Editing a minibinder against an anti-sigma factor antagonist

The target is an anti-sigma factor antagonist from Pseudomonadota.

Target sequence: MSIIATTKNGVFIAMPDGRLDTNTSPEAEQLIMAAIENGENKIVIDFSKTDYISSSGLRVILKTAKVLKPKNGKAALCNTNKQIHEVLEISGFLGVLKSFDSLDEAMTFVNS

Starting binder: DDEIWIRRMLAEATLSVLRKLLRFAIRRGLDEEVAEIKRMRRDLDEADEEEIEYYFDEAMARFRELKAEYGDDFDFDQ

In silico complex, binder last:
């Protein structure tokens, strides 16, 4: 569907609306990768409007983390619903990327 | 590179889900589920990137089905 992006306090915030799946993940990936290419190195993916994530969505998250590492950037997740948090937990991705209950906490983390 | 690392991470995530499903299925005596989960685990060893994504989504679908069916009795790691 659509993804809303904004920059606040030096943090690029991507907010997928609806499903982050095979149909929508290419747009999300392109948006985030373009931001990083343009110099953004503090990325938050805000799930407050996201209902569902598939493996394609997880791939976007992983690519974001991987691309940022050599640039000394940081990525964080926030506002996951119960189902999305469960996916991240059972897949082991909570050990790879930090997830926060709020946007403010995630922004504090990537700015630290 | 990035694609190899991402593929490996998704494969490991899929194995993590399957391992939890297998432990539950064995504990509950769900013989057909055990056989299916073991088959999927074997197939994952030779899976390409698209197949890994398919298996992850399939494993999560199985996880959600079991959770819906067994409710609070569905305990995969706690």
């Amino acid at each position: 569907m659509s993804i809303i992006a904004t920059t606040k306090n030096g943090v690029f915030i991507a907010m997928p609306d609806g499903r982050l799946d095979t149909n929508t993940s290419p747009e999300a990936e392109q948006l985030i990768m373009a931001a990083i290419e343009n110099g953004e190195n503090k990325i938050v993916i805000d799930f407050s409007k996201t209902d569902y994530i598939s493996s394609s969505g997880l791939r976007v998250i992983l690519k974001t983390a991987k691309v940022l590492k050599p640039k000394n950037g940081k990525a964080a997740l926030c506002n996951t619903n119960k189902q999305i948090h469960e996916v991240l937990e059972i897949s082991g991705f909570l050990g790879v990327l930090k997830s926060f209950d709020s946007l403010d906490e995630a922004m504090t983390f990537v700015n630290s | 590179d990035d694609e190899i690392w991402i593929r490996r991470m998704l494969a490991e995530a899929t194995l993590s889900v399957l391992r939890k499903l297998l432990r539950f299925a064995i504990r509950r005596g769900l013989d057909e589920e055990v056989a299916e989960i073991k088959r999927m685990r074997r197939d994952l060893d030779e899976a390409d990137e698209e197949e890994i994504e398919y298996y992850f989504d399939e494993a999560m679908a199985r996880f959600r089905e079991l959770k819906a069916e067994y409710g609070d009795d569905f305990d995969f790691d706690q």

All structures and binding effects here are computed predictions, and none has been measured.

1. Q: Is predicted binding enhanced by tyrosine in place of Trp5 and methionine in place of Leu10? In the starting binder, our first parent, both sit in helix 1 against target Leu62, and Trp5 also meets target Lys66. A: No, it is essentially unaltered, so the parent stays. Tyr5 loses target Leu62, while Met10 keeps it and adds target Ser55 and Leu58. A small loss and a small gain may cancel.

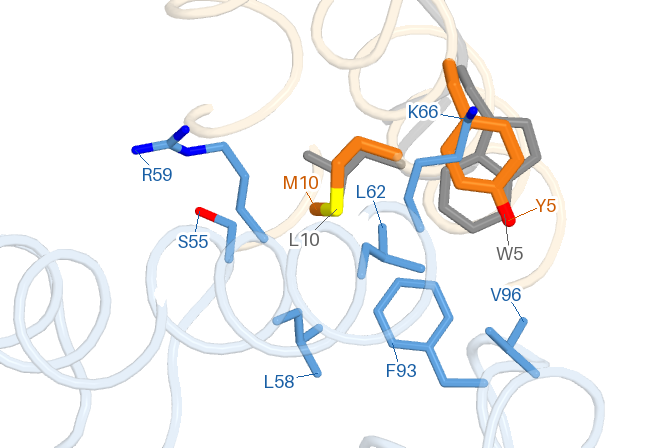
Tyr5 and Met10 near target Leu58, Leu62 and Lys66, with old side chains gray, new ones orange and target residues blue. Here and below, any dashes link polar atoms that lie close in one sampled model; the text follows the consensus of the predictions, so the two can differ.

2. Q: Does serine in place of Glu3, with tryptophan in place of Phe63, reduce predicted binding? Glu3 forms a salt bridge with target Arg59, and Phe63, in helix 3, lies against target Glu86 and Ile90. A: No, binding holds, and so does the parent. Trp63 keeps that packing and hydrogen-bonds to target Glu86. Ser3 gives up the salt bridge, but binder Glu53 now pairs with target Arg59, perhaps compensating.

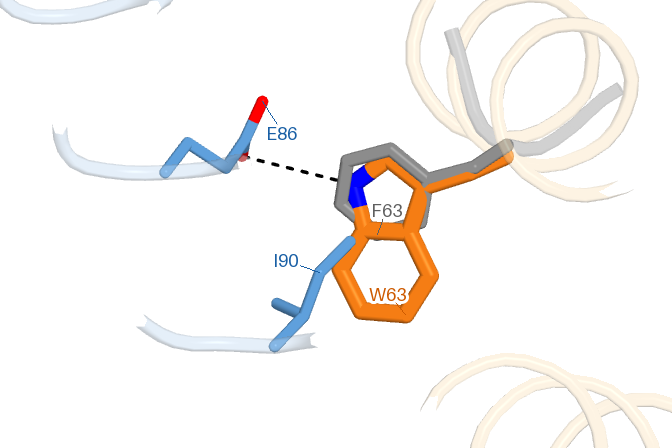
Tryptophan in place of Phe63, beside target Glu86 and Ile90.

3. Q: What's the predicted effect of histidine in place of Ala13 and isoleucine in place of Phe56? Ala13, in helix 1, nestles against target Ser91 and Phe93, while Phe56, in helix 3, spans target Ser55, Leu58, Val87 and Ser91. A: Strongly negative. His13 hydrogen-bonds to the backbone of target Ser91, but Ile56 retains only target Ser55, and binder Trp5 and Met9 leave target Leu62. The larger histidine may push helix 1 away, and branched isoleucine may lack reach.

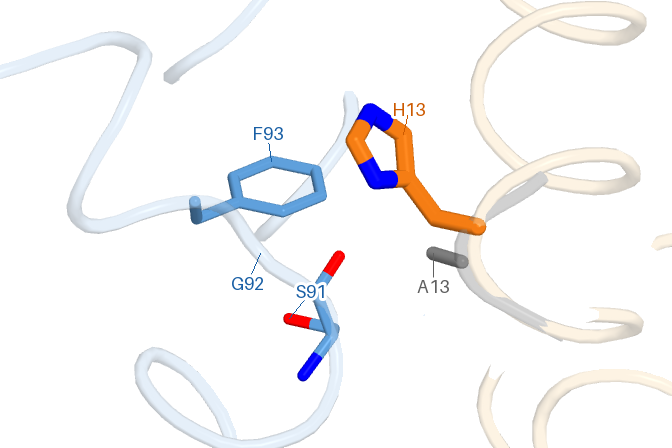
Histidine in place of Ala13, beside target Ser91, Gly92 and Phe93.

4. Q: With lysine in place of Leu10 and valine in place of Ala13, would predicted binding remain the same? The old residues touch target Leu62 and target Ser91 and Phe93, respectively. A: No, it would fall sharply. Val13 keeps alanine's partners, but Lys10 trades target Leu62 for Ser55. A positive charge probably suits this hydrophobic patch poorly, though valine may share the blame.

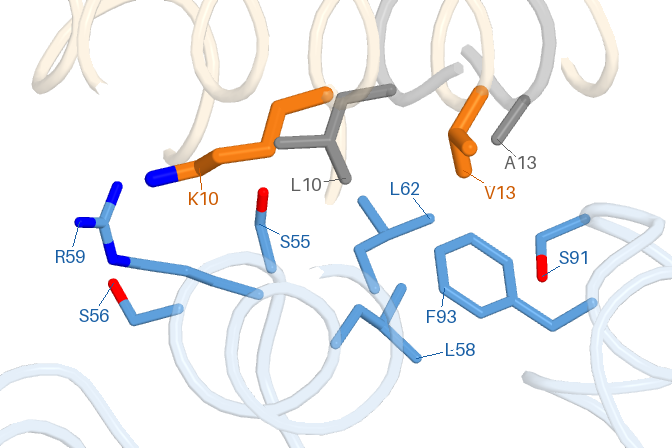
Lys10 and Val13 with target Ser55, Leu62, Ser91 and Phe93.

5. Q: Is predicted binding enhanced by isoleucine in place of Trp5 and serine in place of Ile6? Trp5 covers target Leu62 and Lys66, and Ile6 sits among target Arg59, Leu62 and Lys63. A: No, it is greatly diminished. Ile5 reaches only target Lys66, Ser6 merely grazes the target, and binder Leu10 slips off target Leu62. Shrinking both side chains likely strips too much hydrophobic cover from that leucine.

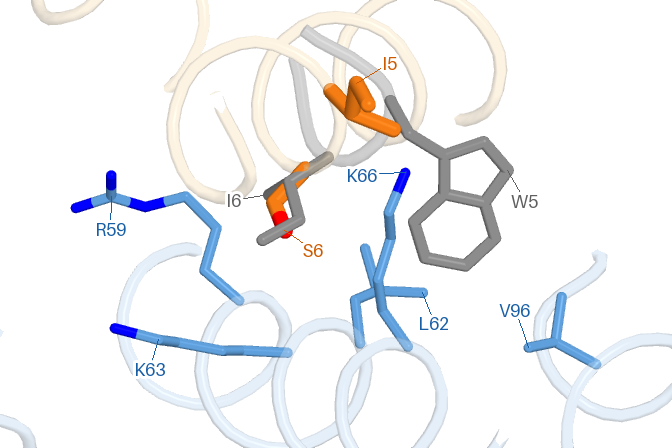
Ile5 and Ser6 facing target Arg59, Leu62, Lys63 and Lys66.

6. Q: Does methionine in place of Asp57, with glutamate in place of Gln78, reduce predicted binding? Asp57, in helix 3, hydrogen-bonds to the backbone and side chain of target Ser55. Gln78, at the binder's tail, has no lasting target contact. A: Yes, it reduces it. Met57 only brushes target Tyr52 and Ser54, and binder Glu53 loses its backbone bond to target Ser55. Glu78 stays clear of the target, so the broken hydrogen bonds are the likelier cause.

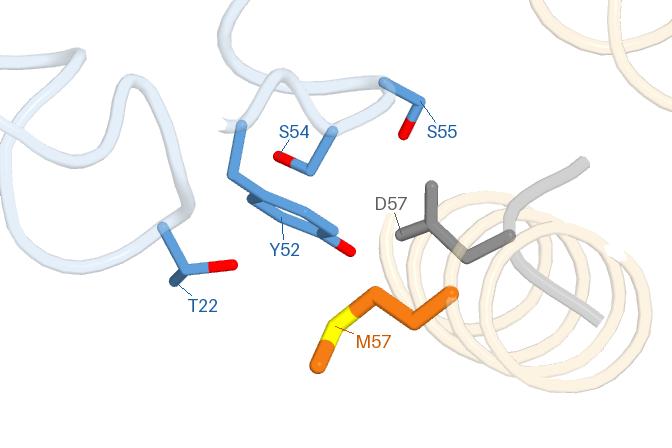
Methionine in place of Asp57, near target Tyr52, Ser54 and Ser55.

7. Q: What's the predicted effect of histidine in place of both Ala13 and Lys67? Ala13 touches target Ser91 and Phe93. Lys67, in helix 3, forms a salt bridge with target Glu86 but sits near the like charge of target Lys82. A: Negative. His67 offers target Glu86 only a hydrogen bond. His13 again bonds to the backbone of target Ser91, while binder Ser16 loses its bond to target Ile90. Crowding, the missing charge pair or both could be responsible.

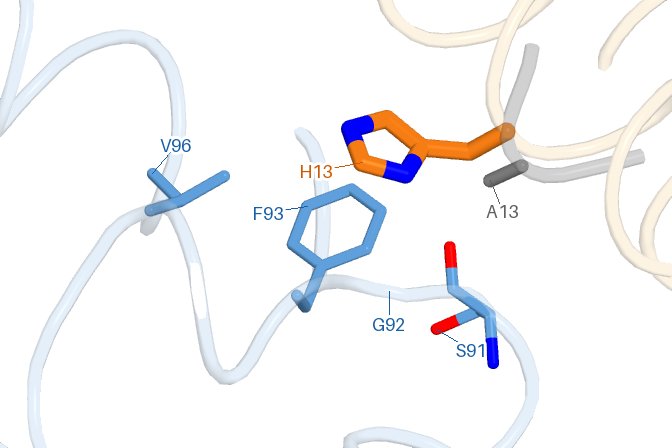
Histidine in place of Ala13, with target Ser91, Gly92, Phe93 and Val96.

8. Q: With methionine in place of both Leu10 and Phe56, would predicted binding remain the same? Leu10 touches target Leu62, and Phe56 meets target Ser55, Leu58, Val87 and Ser91. A: No, it would increase, and this variant becomes the parent. Met10 stretches across target Ser55, Leu58, Arg59 and Leu62, while Met56 keeps just target Ser55 and Leu58. Flexible side chains may share this surface better. Met10 brought no net gain in variant 1, so the pairing may matter.

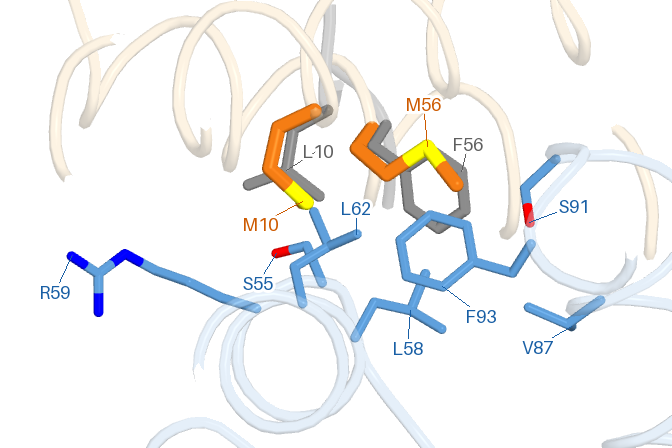
Met10 and Met56 around target Ser55, Leu58, Arg59 and Leu62.

9. Q: Is predicted binding enhanced by phenylalanine in place of Asp2 and tyrosine in place of Ser16? In helix 1, Asp2 leans on target Lys66, and Ser16 touches target Ser91 and hydrogen-bonds to the backbone of target Ile90. A: No, it is diminished. Phe2 meets target Lys63 and Lys66, and Tyr16 lies over target Ile90, Ser91 and Gly92. The added packing may not repay a lost hydrogen bond and the removal of a negative charge near lysines.

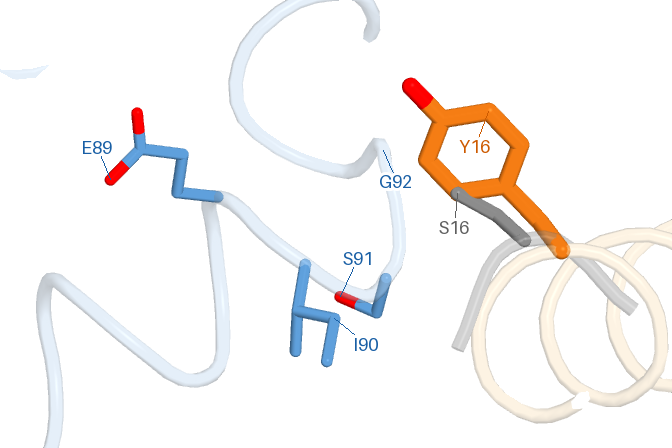
Tyrosine in place of Ser16, beside target Ile90, Ser91 and Gly92.

10. Q: Does leucine in place of Ala13, with arginine in place of Met56, reduce predicted binding? Ala13 adjoins target Ser91 and Phe93, and Met56 adjoins target Ser55 and Leu58. A: Yes, severely. Leu13 reaches target Leu62, Gly92 and Phe93, and Arg56 hydrogen-bonds to target Ser91, but the binder's backbone-directed bonds from Ser16 to target Ile90 and from Glu53 to target Ser55 vanish. Extra bulk and a charge beside target Leu58 plausibly unseat both helices.

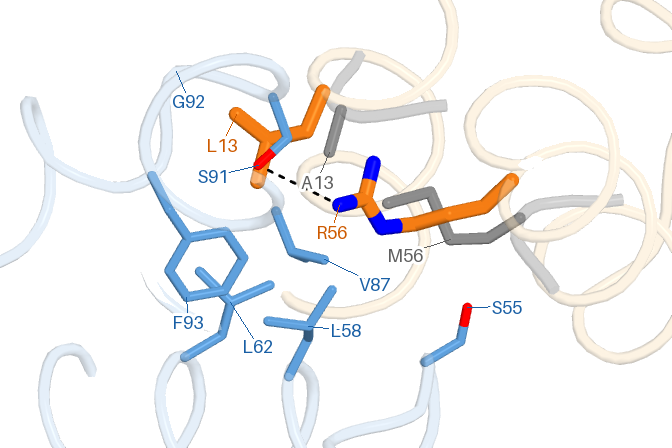
Leu13 and Arg56 among target Leu58, Leu62, Ser91 and Phe93.

11. Q: What's the predicted effect of threonine in place of Val17 and phenylalanine in place of Met56? Val17, in helix 1, touches target Ile90 and Ser91, while Met56 touches target Ser55 and Leu58. A: Negative. Phe56 regains target Val87 and Ser91, but polar Thr17 keeps only target Ile90, and binder Arg64 lets go of target Tyr52 and Ile53. This fits a preference for methionine at 56, although threonine could equally be the cost.

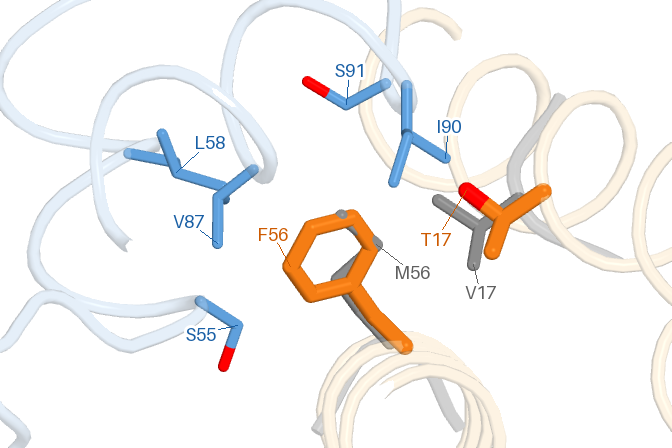
Phe56 and Thr17 with target Leu58, Val87, Ile90 and Ser91.

12. Q: With proline in place of Glu3 and valine in place of Ala13, would predicted binding remain the same? Glu3 now only skims target Arg59, and Ala13 sits against target Ser91 and Phe93. A: No, it would decrease. Pro3 makes no stable contact and Val13 finds no new partner, while binder Ser16 loses its bond to target Ile90 and Met56 leaves target Leu58. Valine may act as a wedge, though proline could also disturb the helix.

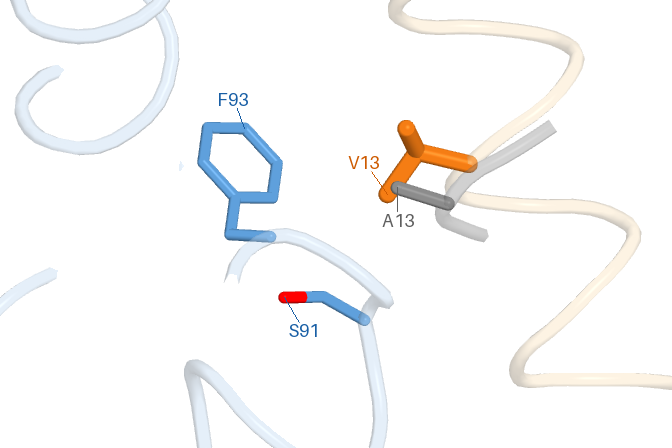
Valine in place of Ala13, against target Ser91 and Phe93.

13. Q: Is predicted binding enhanced by valine in place of Ala13 and tryptophan in place of Arg64? Ala13 meets target Ser91 and Phe93. Arg64, in helix 3, rests on target Tyr52 and hydrogen-bonds to the backbone of target Ile53. A: No, it is diminished. Trp64 abandons those partners for target Gln83 and Val87, and Val13 again adds none. Valine recurs in weaker variants, which suggests a tight space at 13, but the lost arginine may contribute.

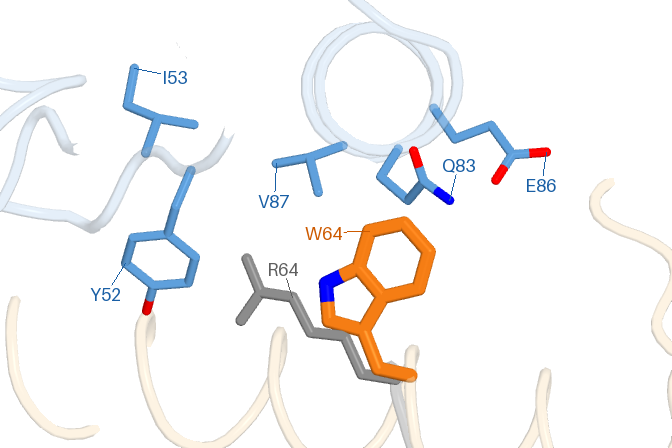
Tryptophan in place of Arg64, with target Tyr52, Ile53, Gln83 and Val87.

14. Q: Does asparagine in place of Ser16, with leucine in place of Glu53, reduce predicted binding? Ser16 hydrogen-bonds to the backbone of target Ile90. Glu53, in helix 3, bonds through its own backbone to target Ser55 and forms a salt bridge with target Arg59. A: No, it increases it, making this the new parent. Asn16 hydrogen-bonds to the backbone of target Ser91, and Leu53 keeps the backbone bond and packing at target Ser55. The salt bridge seems dispensable, and either asparagine's longer reach or leucine's hydrophobicity could supply the gain.

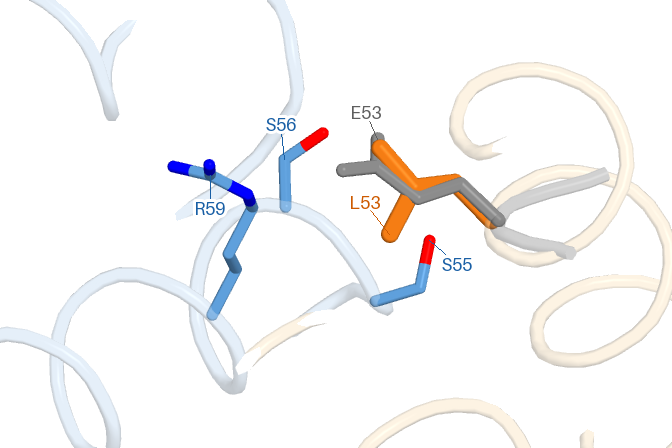
Leucine in place of Glu53, beside target Ser55, Ser56 and Arg59.

15. Q: What's the predicted effect of glutamine in place of Met10 and isoleucine in place of Asp57? Met10 covers target Ser55, Leu58, Arg59 and Leu62, and Asp57 hydrogen-bonds to target Ser55. A: Strongly negative. The variant cannot be placed reliably on the target, so its contacts are unknown. It probably suffers from putting a polar group on a hydrophobic patch while removing a hydrogen-bonding anchor.

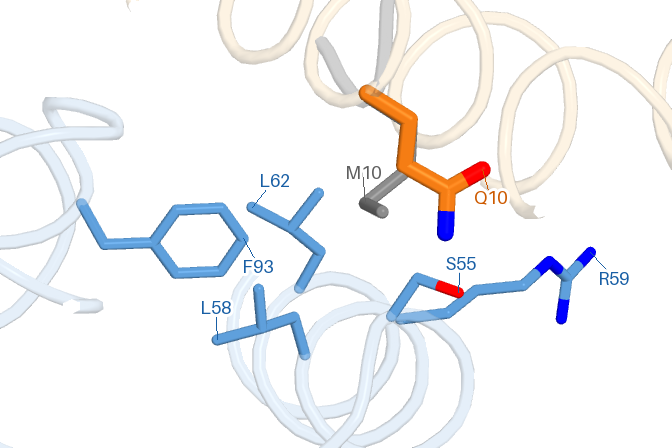
Glutamine in place of Met10, laid onto the parent's pose near target Leu58, Leu62 and Phe93.

16. Q: With tyrosine in place of Val17 and leucine in place of the binder's Arg62, would predicted binding remain the same? Val17 touches target Ile90 and Ser91, while Arg62, in helix 3, has no regular target partner. A: No, it would increase, and the variant takes over as parent. Tyr17 lies against target Ile90, and binder Leu62 stays off the interface. Binder Trp5, Ile6 and Met9 gain target Val96, Leu62 and Phe93, respectively. Helix 1 may be seated better, but the edited residues' own contacts don't explain why.

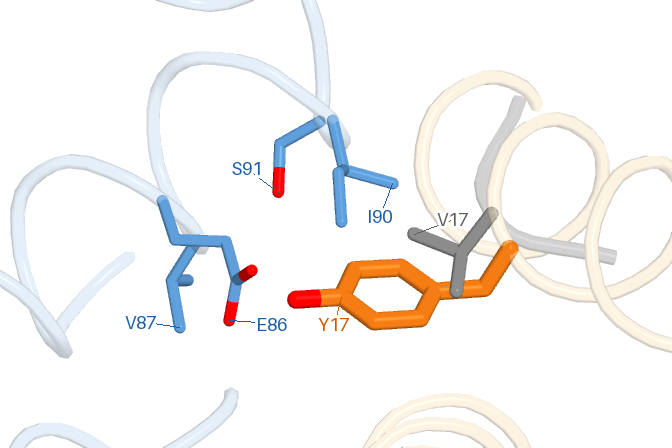
Tyrosine in place of Val17, near target Glu86, Val87, Ile90 and Ser91.

17. Q: Is predicted binding enhanced by tyrosine in place of both Trp5 and Phe63? Trp5 spans target Leu62, Lys66 and Val96, and Phe63 lies against target Glu86 and Ile90. A: No, it is essentially unaltered, and the parent stays. Tyr5 keeps only target Lys66, while Tyr63 retains its packing and hydrogen-bonds to target Glu86. As variants 1 and 2 suggest, both sites seem to tolerate another aromatic ring.

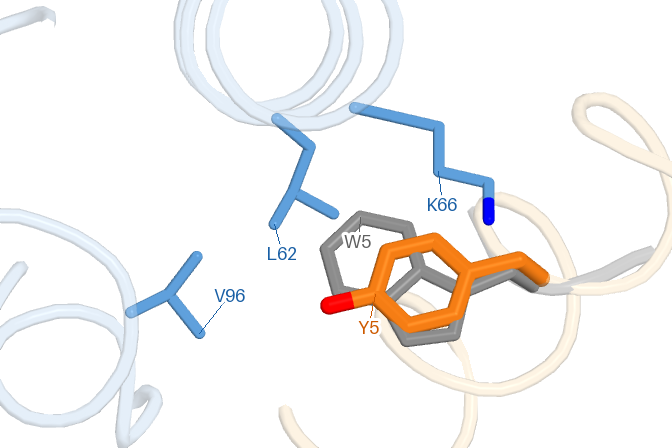
Tyrosine in place of Trp5, with target Leu62, Lys66 and Val96.

The best design is variant 16, which carries Met10, Asn16, Tyr17, Leu53, Met56 and Leu62. It is predicted to bind far better than the starting binder, with a confidently modelled interface.

Final binder: DDEIWIRRMMAEATLNYLRKLLRFAIRRGLDEEVAEIKRMRRDLDEADEEEILYYMDEAMALFRELKAEYGDDFDFDQ

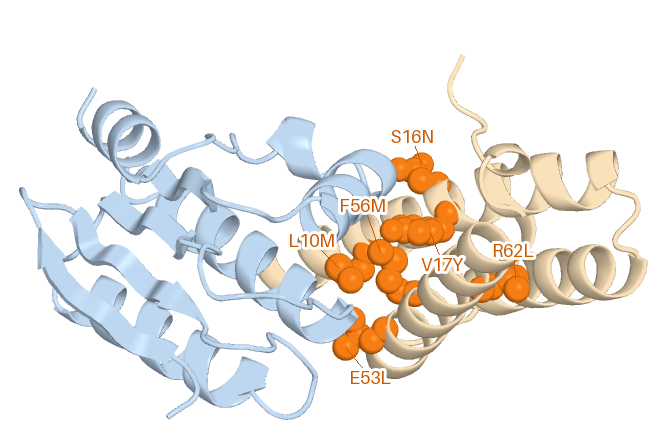
The final complex, with the target pale blue, the binder pale orange and side chains that differ from the start as orange spheres.

What does this target want? Every variant combines edits, so preferences at single positions are inferences. The predictions favor hydrophobic cover over target Leu58, Leu62 and Phe93: an aromatic at binder position 5, isoleucine at 6 and methionines at 9 and 10, paired with methionine at 56. They favor alanine at 13, since every variant with something larger there fares worse.

Around that core, the predictions favor Asp57 and the backbone of Leu53 bonding to target Ser55, and a compact hydrogen-bond donor such as Asn16 facing the backbone of target Ile90 and Ser91. Aromatics at binder positions 17 and 63 suit target Ile90, and binder Lys67 complements target Glu86. The edits to avoid are charged or polar side chains at 10, arginine at 56, shrinking 5 and 6 together, and trading the hydrogen bonds at 16 or 57 for bulk.